# Side-chain changes in a minibinder against an MxaD family protein

The site on this MxaD family protein from Piscirickettsiaceae posed a mixed chemical problem. Aromatic, aliphatic and proline side chains lay among aspartates and glutamates, so a binder had to cover nonpolar surface beside charges that are costly to strip of water. All structures and binding outcomes described here came from computation, not experiment.

Target sequence: MKATVSVELSLPHSLETIWALVGPFETMQTWFPGIIDIRIEGTGIGTIRHLTMSDGAIFSDQLTQQSNHQYSYTIVAGEVPFENYLGTVSVIGDNGSSLLKYHATIDVSEENHEPSVAFLSELYTNAFGNVKGMLAKT

Starting binder sequence: SERRAILAIFRMLLSMVPDDPEKQEILKEHMEEFRTNPDSDREGAKILRRAVYAVRAIQKERREAQ

Folding the sequences together gives this model.
Amino acid sequence: MKATVSVELSLPHSLETIWALVGPFETMQTWFPGIIDIRIEGTGIGTIRHLTMSDGAIFSDQLTQQSNHQYSYTIVAGEVPFENYLGTVSVIGDNGSSLLKYHATIDVSEENHEPSVAFLSELYTNAFGNVKGMLAKT
Amino acid sequence: SERRAILAIFRMLLSMVPDDPEKQEILKEHMEEFRTNPDSDREGAKILRRAVYAVRAIQKERREAQ
């Protein structure tokens, strides 16, 4: 079955300040939980980031779309209980604050639907909590 | 396999509470329950759901305490 996960966080920072932190595909480990190493393969659309997690597990993401203040990626390697993952990170700015967004779509079994949606929601919420904390120190 | 995929999620959940050994033990108990459950996709999903909601509760408490 198809599922959608969306997490948003309003931050009192400029679009460019937030995007400097979350926008680079190659430095996700600075704000996303559990990444201890990252290795980059390629440039531009089709770039793969190989993520080593704190327990040694490896996931590989491929950049599929990139525009001003948005990018999307798929998971091309690693064990997850869902398929056809498409993740999108974006920032929209207005009136002295900006909205940081994480959006994902997956295909998943009925049994794994609720736990997968809840997991991704909590993961993105935790990641955005890190972004908020890092920006509050500047 | 699906079993390995679920174990990877447990490990990612553990990474979300790395500086709290008491709360990490709660997650390790859920992971051990999953590891010793031999066969049921339905039971595995229930154990994972409990672990995710335990992490959600931990993280909500931390956000409210700051």

The 66-residue binder faced the target with helices 1 and 3. Each step was made on the running best and compared with it.

## Step 1: S1A

S1A changed the binder's first residue, a loop serine that only grazed target Glu79. The complex was predicted to form far less readily, and the change was dropped. The variant could not be placed reliably on the target, a result that so slight a contact did not explain.

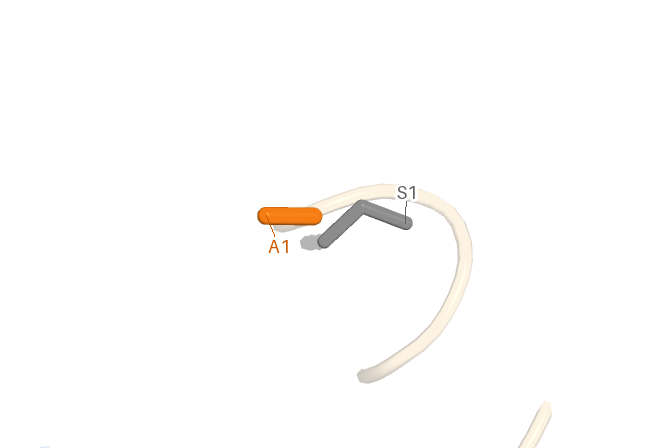
S1A, with no target residue near enough to draw; close-ups show old side chains in gray, new ones in orange and target residues in blue. The close-ups each come from a single predicted structure, whose polar contacts are dashed; the text follows the consensus of the predictions, so the two can differ.

## Step 2: D41G

D41G removed a binder loop aspartate that lightly touched target Glu111. The variant showed better predicted binding and became the running best. Gly41 still only brushed Glu111, while binder Arg11 lost its salt bridge to target Asp55 and binder Met16 its contact with target Pro33. Less charge repulsion or a freer loop may have outweighed those losses.

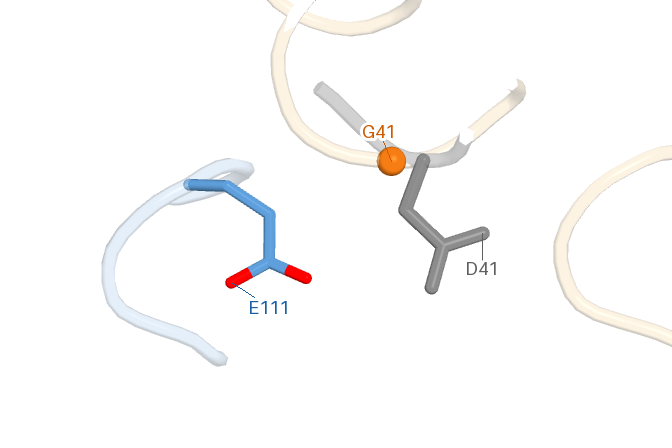
D41G beside target Glu111.

## Step 3: R11H, L13H and R63S

R11H and L13H changed helix 1 residues resting on target Asp55 and Phe119, respectively, while R63S removed a helix 3 salt bridge to target Glu122. The model suggested much lower affinity, and the set was discarded. No dependable pose emerged. A polar histidine may have suited Phe119 poorly, but the three effects could not be separated.

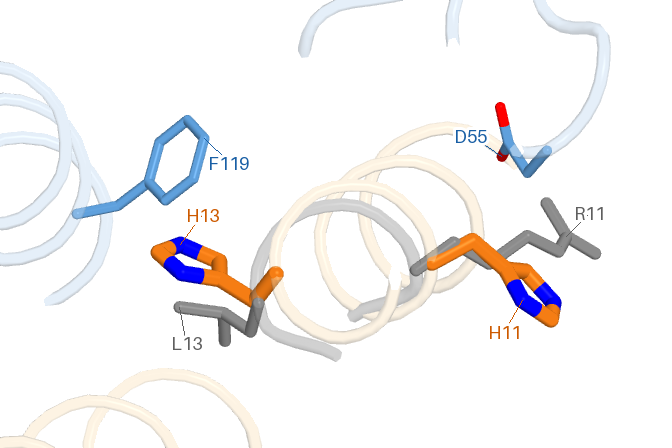
L13H and R11H, laid onto the earlier design's pose, with target Asp55 and Phe119.

## Step 4: I9F, L48F and R49V

I9F replaced a helix 1 isoleucine lying against target Pro81 and Phe119. On helix 3, L48F replaced a leucine on target Pro115, and R49V an arginine paired with target Glu114. Afterward, the binder was predicted to hold on far more tightly than the running best, and all three changes were carried forward.

The pose shifted. Phe9 kept the isoleucine's partners and added target Pro115 and Ser116, Phe48 spanned target Pro115 and Phe119, and Val49 met target Glu114 and Pro115. Binder Ile6, Met12 and Leu13 gained contacts with target Pro115, Met53 and Glu122, respectively, while binder Glu2 and Ala5 lost some of theirs. Fuller nonpolar cover around target Pro115 and Phe119 probably helped, since aromatic rings fit well against proline and each other, but no single change could be credited.

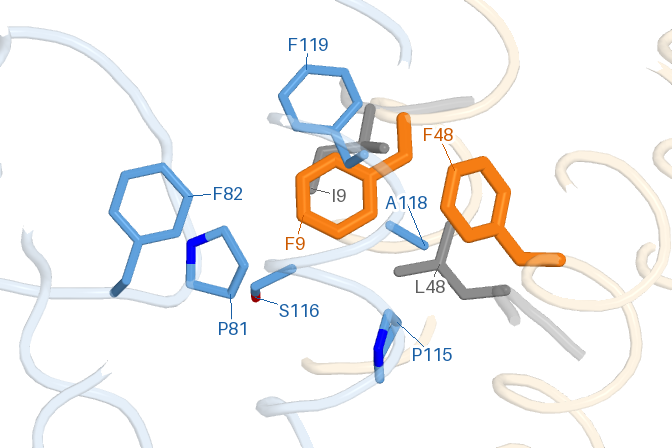
I9F and L48F around target Pro81, Pro115, Ser116 and Phe119.

## Step 5: S15G, M16I and Y53R

S15G removed a helix 1 serine skimming target Pro33, Gly34 and Ser54, and M16I replaced its neighbor, which lay among target Phe32, Pro33, Leu123, Asn126 and Ala127. Y53R changed a helix 3 tyrosine grazing target Glu114. The computed verdict for binding was essentially no change, so the running best stood.

The Gly15 backbone hydrogen-bonded to target Ser54 and Arg53 formed a salt bridge with target Glu114, but Ile16 missed target Phe32 and Ala127. Polar gains may have offset lost packing.

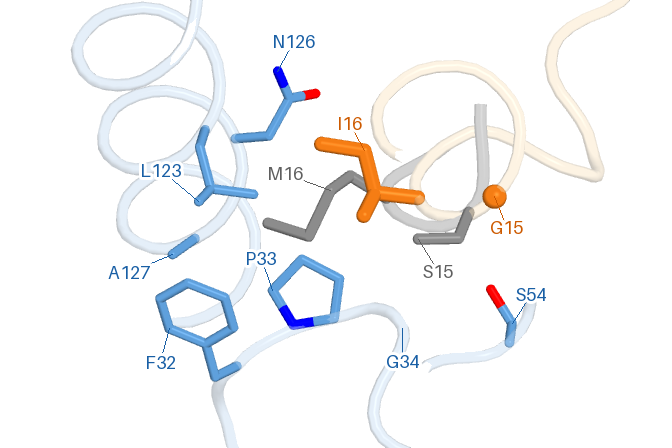
M16I and S15G near target Phe32, Pro33, Ser54 and Leu123.

## Step 6: M12Y

M12Y replaced a helix 1 methionine nestled against target Met53, Phe59 and Phe119. Owing to this change, the modelled complex weakened, and methionine was retained. Tyr12 kept both phenylalanines but traded target Met53 for Asp55 and Ala57. The rigid, hydroxyl-bearing ring probably fitted this space less well than a flexible chain.

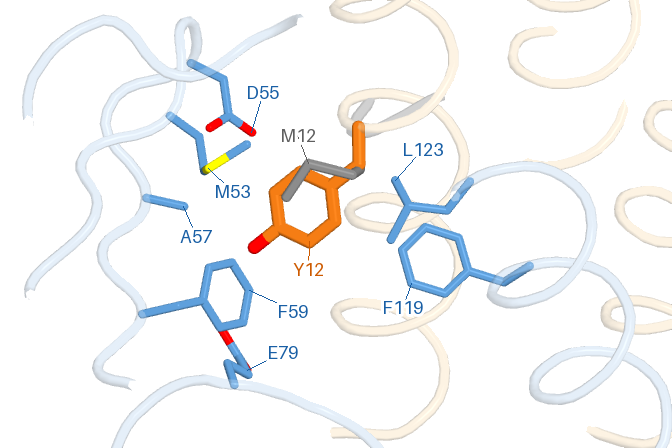
M12Y among target Met53, Asp55, Ala57, Phe59 and Phe119.

## Step 7: E2L, R4M and V49I

E2L and R4M removed two helix 1 charges, one near the like-charged target Glu111 and one paired with target Glu79. V49I enlarged the valine on target Glu114 and Pro115. The complex was expected to form about as readily, and nothing was adopted. Leu2 touched target Asn112, Met4 had no lasting partner, and Ile49 kept the valine's contacts. The salt bridge from binder Arg4 appeared dispensable in this combination.

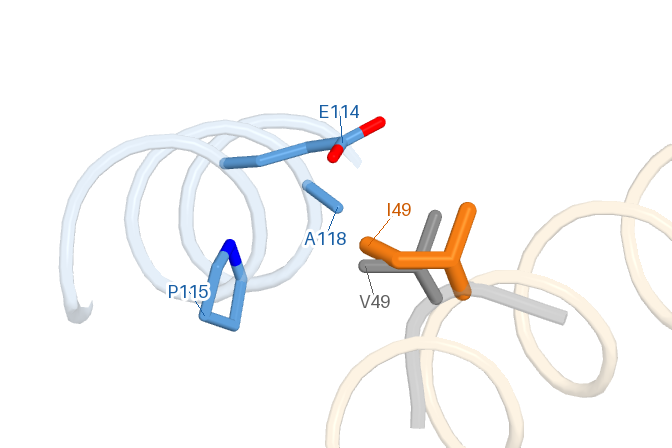
V49I beside target Glu114, Pro115 and Ala118.

## Step 8: A8P, F9M and K23A

A8P changed a helix 1 alanine marginally touching target Asp55, and F9M removed the ring on target Pro81, Pro115, Ser116 and Phe119. K23A shortened a helix 2 lysine brushing target Glu122 and Asn126. The variant showed much poorer predicted binding and was set aside.

Pro8 met target Glu79, Met9 retained only target Pro81 and Phe119, and Ala23 made no stable contact. Proline, which lacks a backbone amide hydrogen, may have disturbed the helix and compounded the loss of the ring.

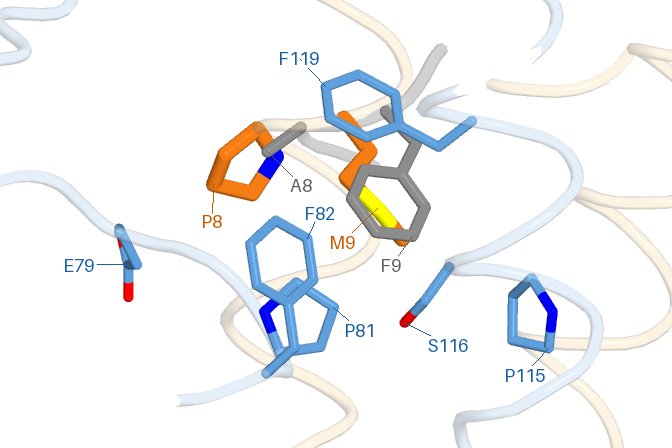
F9M and A8P near target Glu79, Pro81, Pro115 and Phe119.

## Step 9: A5N

A5N placed an amide where a helix 1 alanine rested on target Pro81. The model left affinity about where it was, and alanine stayed. Asn5 made the same contact, suggesting room for a modest polar group.

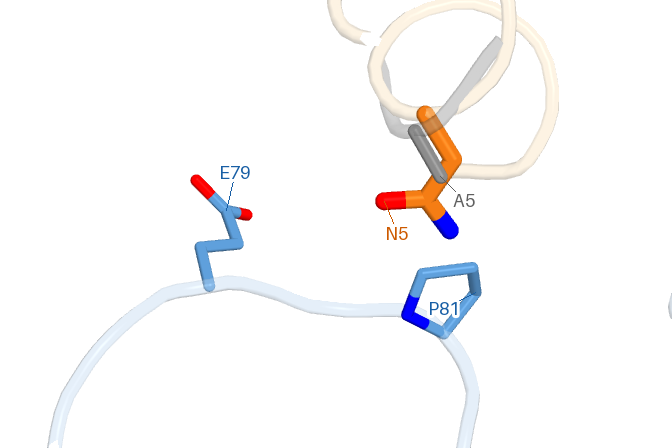
A5N beside target Glu79 and Pro81.

## Step 10: E2T, M12S and Y53A

E2T replaced the glutamate beside target Glu111, M12S the methionine on target Met53, Phe59 and Phe119, and Y53A the tyrosine skimming target Glu114. The binder was predicted to hold on about as tightly as the running best, which stood.

Thr2 hydrogen-bonded to target Glu111 and Asn112, Ser12 kept only target Phe119, and Ala53 lost touch. Either the new bonds compensated, or binder Met12 contributed less than its contacts implied.

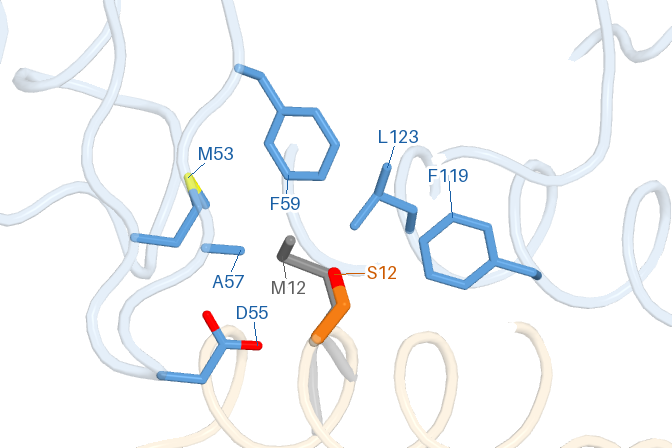
M12S with target Met53, Phe59 and Phe119.

## Step 11: E2V

E2V removed the binder carboxylate lying against target Glu111. The predicted verdict was no appreciable change in binding, and valine was not kept. Val2 only grazed target Glu111 and Asn112, so any relief from repulsion was apparently small or offset by lost contact.

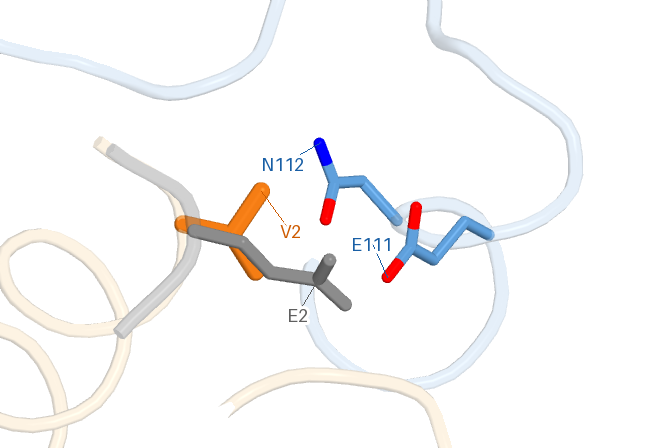
E2V beside target Glu111 and Asn112.

## Step 12: S15K

S15K lengthened the helix 1 residue bordering target Pro33, Gly34 and Ser54. With this change, the modelled complex weakened sharply, so serine remained. Lys15 lay against target Ser54 and Asp55 without a salt bridge, and binder Arg11 lost its contact with that aspartate. Crowding probably outweighed any charge attraction.

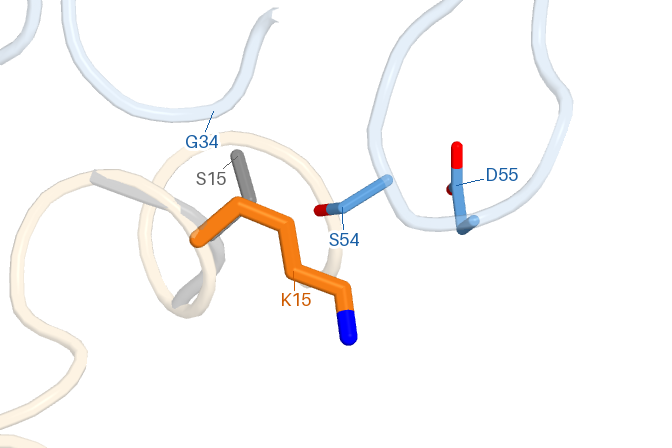
S15K near target Gly34, Ser54 and Asp55.

## Step 13: R11M, S15D and R56K

R11M replaced the arginine on target Asp55, and S15D the serine near target Ser54. R56K changed a helix 3 arginine that hydrogen-bonded to target Ser121 and formed a salt bridge with target Glu122. The complex was predicted to form less readily, and the changes were dropped.

Met11 still touched target Asp55 and Asp15 hydrogen-bonded to target Ser54, but Lys56 merely leaned on target Glu122. Losing both polar links of binder Arg56, or adding an acid near target Asp55, could have been responsible.

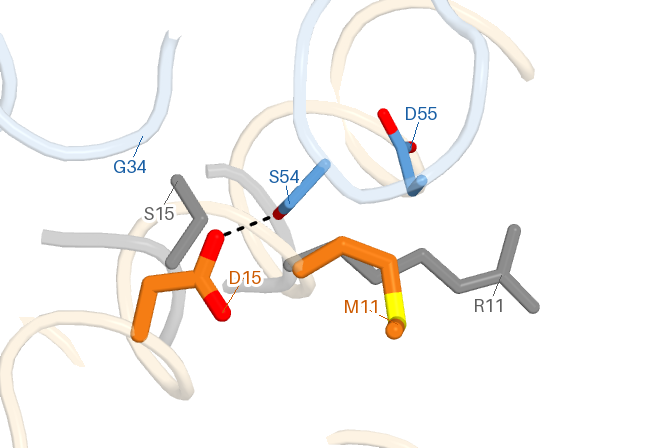
S15D and R11M near target Gly34, Ser54 and Asp55.

## Step 14: R4E, L13Q and V49I

R4E reversed the charge paired with target Glu79, L13Q replaced the leucine against target Phe119, Glu122 and Leu123, and V49I enlarged the valine on target Glu114 and Pro115. The variant showed far poorer computed binding and was discarded. Its placement was too uncertain to assign contacts. Because V49I had been tolerated in step 7, repulsion at binder position 4 or polarity at position 13 seemed likelier causes.

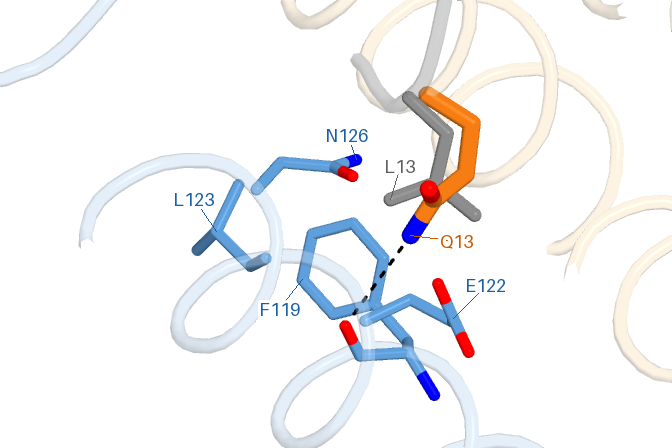
L13Q with target Phe119, Glu122, Leu123 and Asn126.

## Step 15: E2S, K23D and R56E

E2S replaced the glutamate beside target Glu111. K23D and R56E reversed two binder charges, one loosely near target Glu122 and Asn126, the other bonded to target Ser121 and Glu122. The model put affinity far lower than before, and the running best stood.

Ser2 hydrogen-bonded to target Asn112, Asp23 found no steady partner, and Glu56 faced the like charge of target Glu122. Binder Leu13 and Met16 also lost packing. Repulsion plausibly loosened this end of the interface.

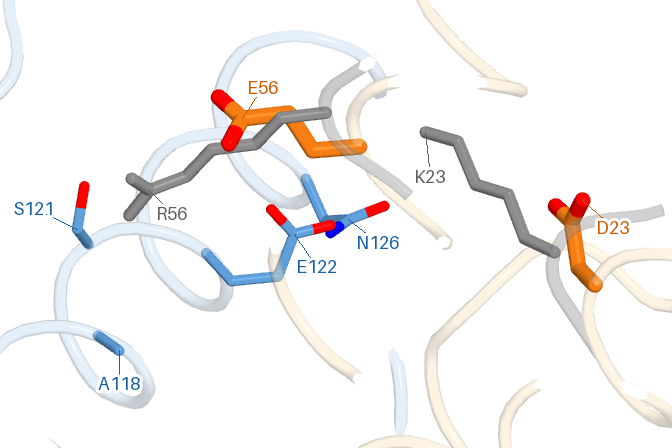
R56E and K23D near target Ser121, Glu122 and Asn126.

## Step 16: I6L, F9M and M12P

Along helix 1, I6L replaced the isoleucine on target Pro115, F9M the ring between target Pro81, Pro115, Ser116 and Phe119, and M12P the methionine on target Met53, Phe59 and Phe119. The binder was predicted to hold on far more loosely than the running best, and none was kept.

In a shifted pose, Leu6 still met target Pro115, Met9 exchanged target Pro115 and Ser116 for Val80, and Pro12 reached only target Phe119. As in step 8, a helical proline and the missing ring were likely but inseparable causes.

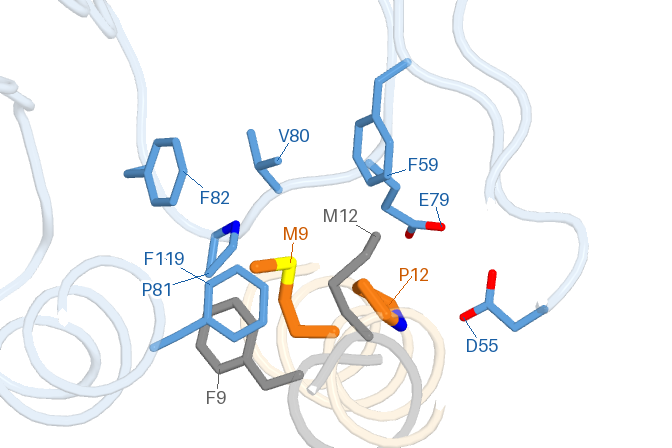
F9M and M12P near target Phe59, Val80, Pro81 and Phe119.

## Step 17: E2G, R11T and V52T

E2G removed the glutamate beside target Glu111, R11T replaced the arginine on target Asp55, and V52T changed a helix 3 valine on target Ala118 and Glu122. The computed verdict was roughly unchanged binding, and the set was not adopted. Gly2 brushed target Asn112, Thr52 kept only target Ala118, and both Thr11 and the binder's Met12 backbone hydrogen-bonded to target Asp55. Small gains and losses may have cancelled.

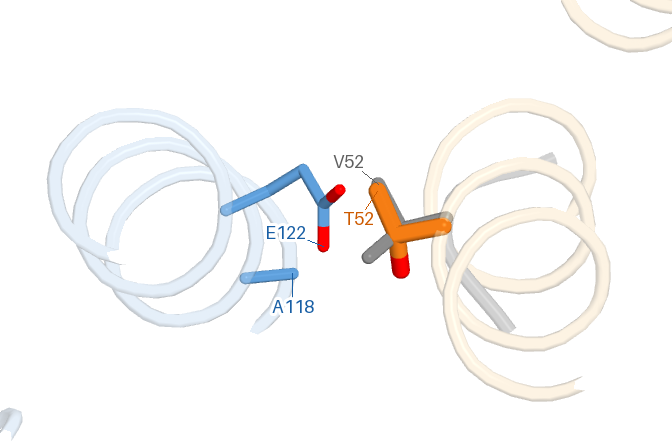
V52T beside target Ala118 and Glu122.

## What the predictions favored

The overall best design came from step 4. It carried I9F, D41G, L48F and R49V, and was predicted to bind far better than the start, with a confidently modelled interface.

Final binder sequence: SERRAILAFFRMLLSMVPDDPEKQEILKEHMEEFRTNPDSGREGAKIFVRAVYAVRAIQKERREAQ

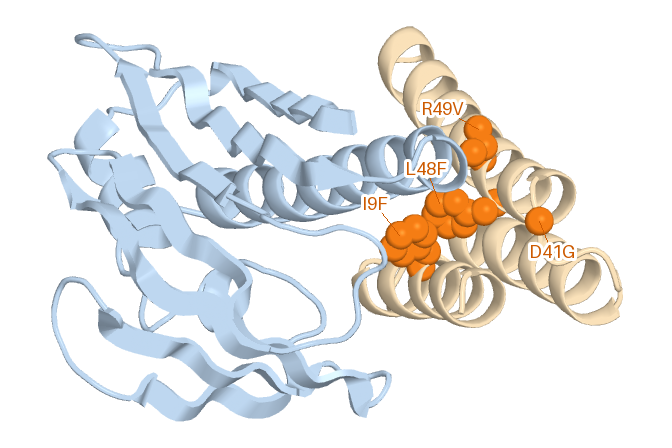
The whole final complex, with the target pale blue, the binder pale orange and side chains that differ from the start as orange spheres.

The predictions favored a nonpolar center over target Pro81, Pro115, Phe119 and Leu123. The binder supplied it through aromatic Phe9 and Phe48, introduced together with Val49, and through aliphatic Leu13 and flexible Met16. At the rim, they favored binder Arg56 facing target Ser121 and Glu122, a small neutral residue at position 15, and glycine over aspartate at position 41. Binder positions 2, 5 and 53 were permissive, and position 12 accommodated methionine or, alongside other changes, serine.

The clearest binder changes to avoid, each tested alone, were lysine at 15, tyrosine at 12 and, for unexplained reasons, alanine at 1. Combined changes also argued, less directly, against proline within helix 1, loss of the ring at 9, polar residues at 13, and acids facing target Glu79 or Glu122.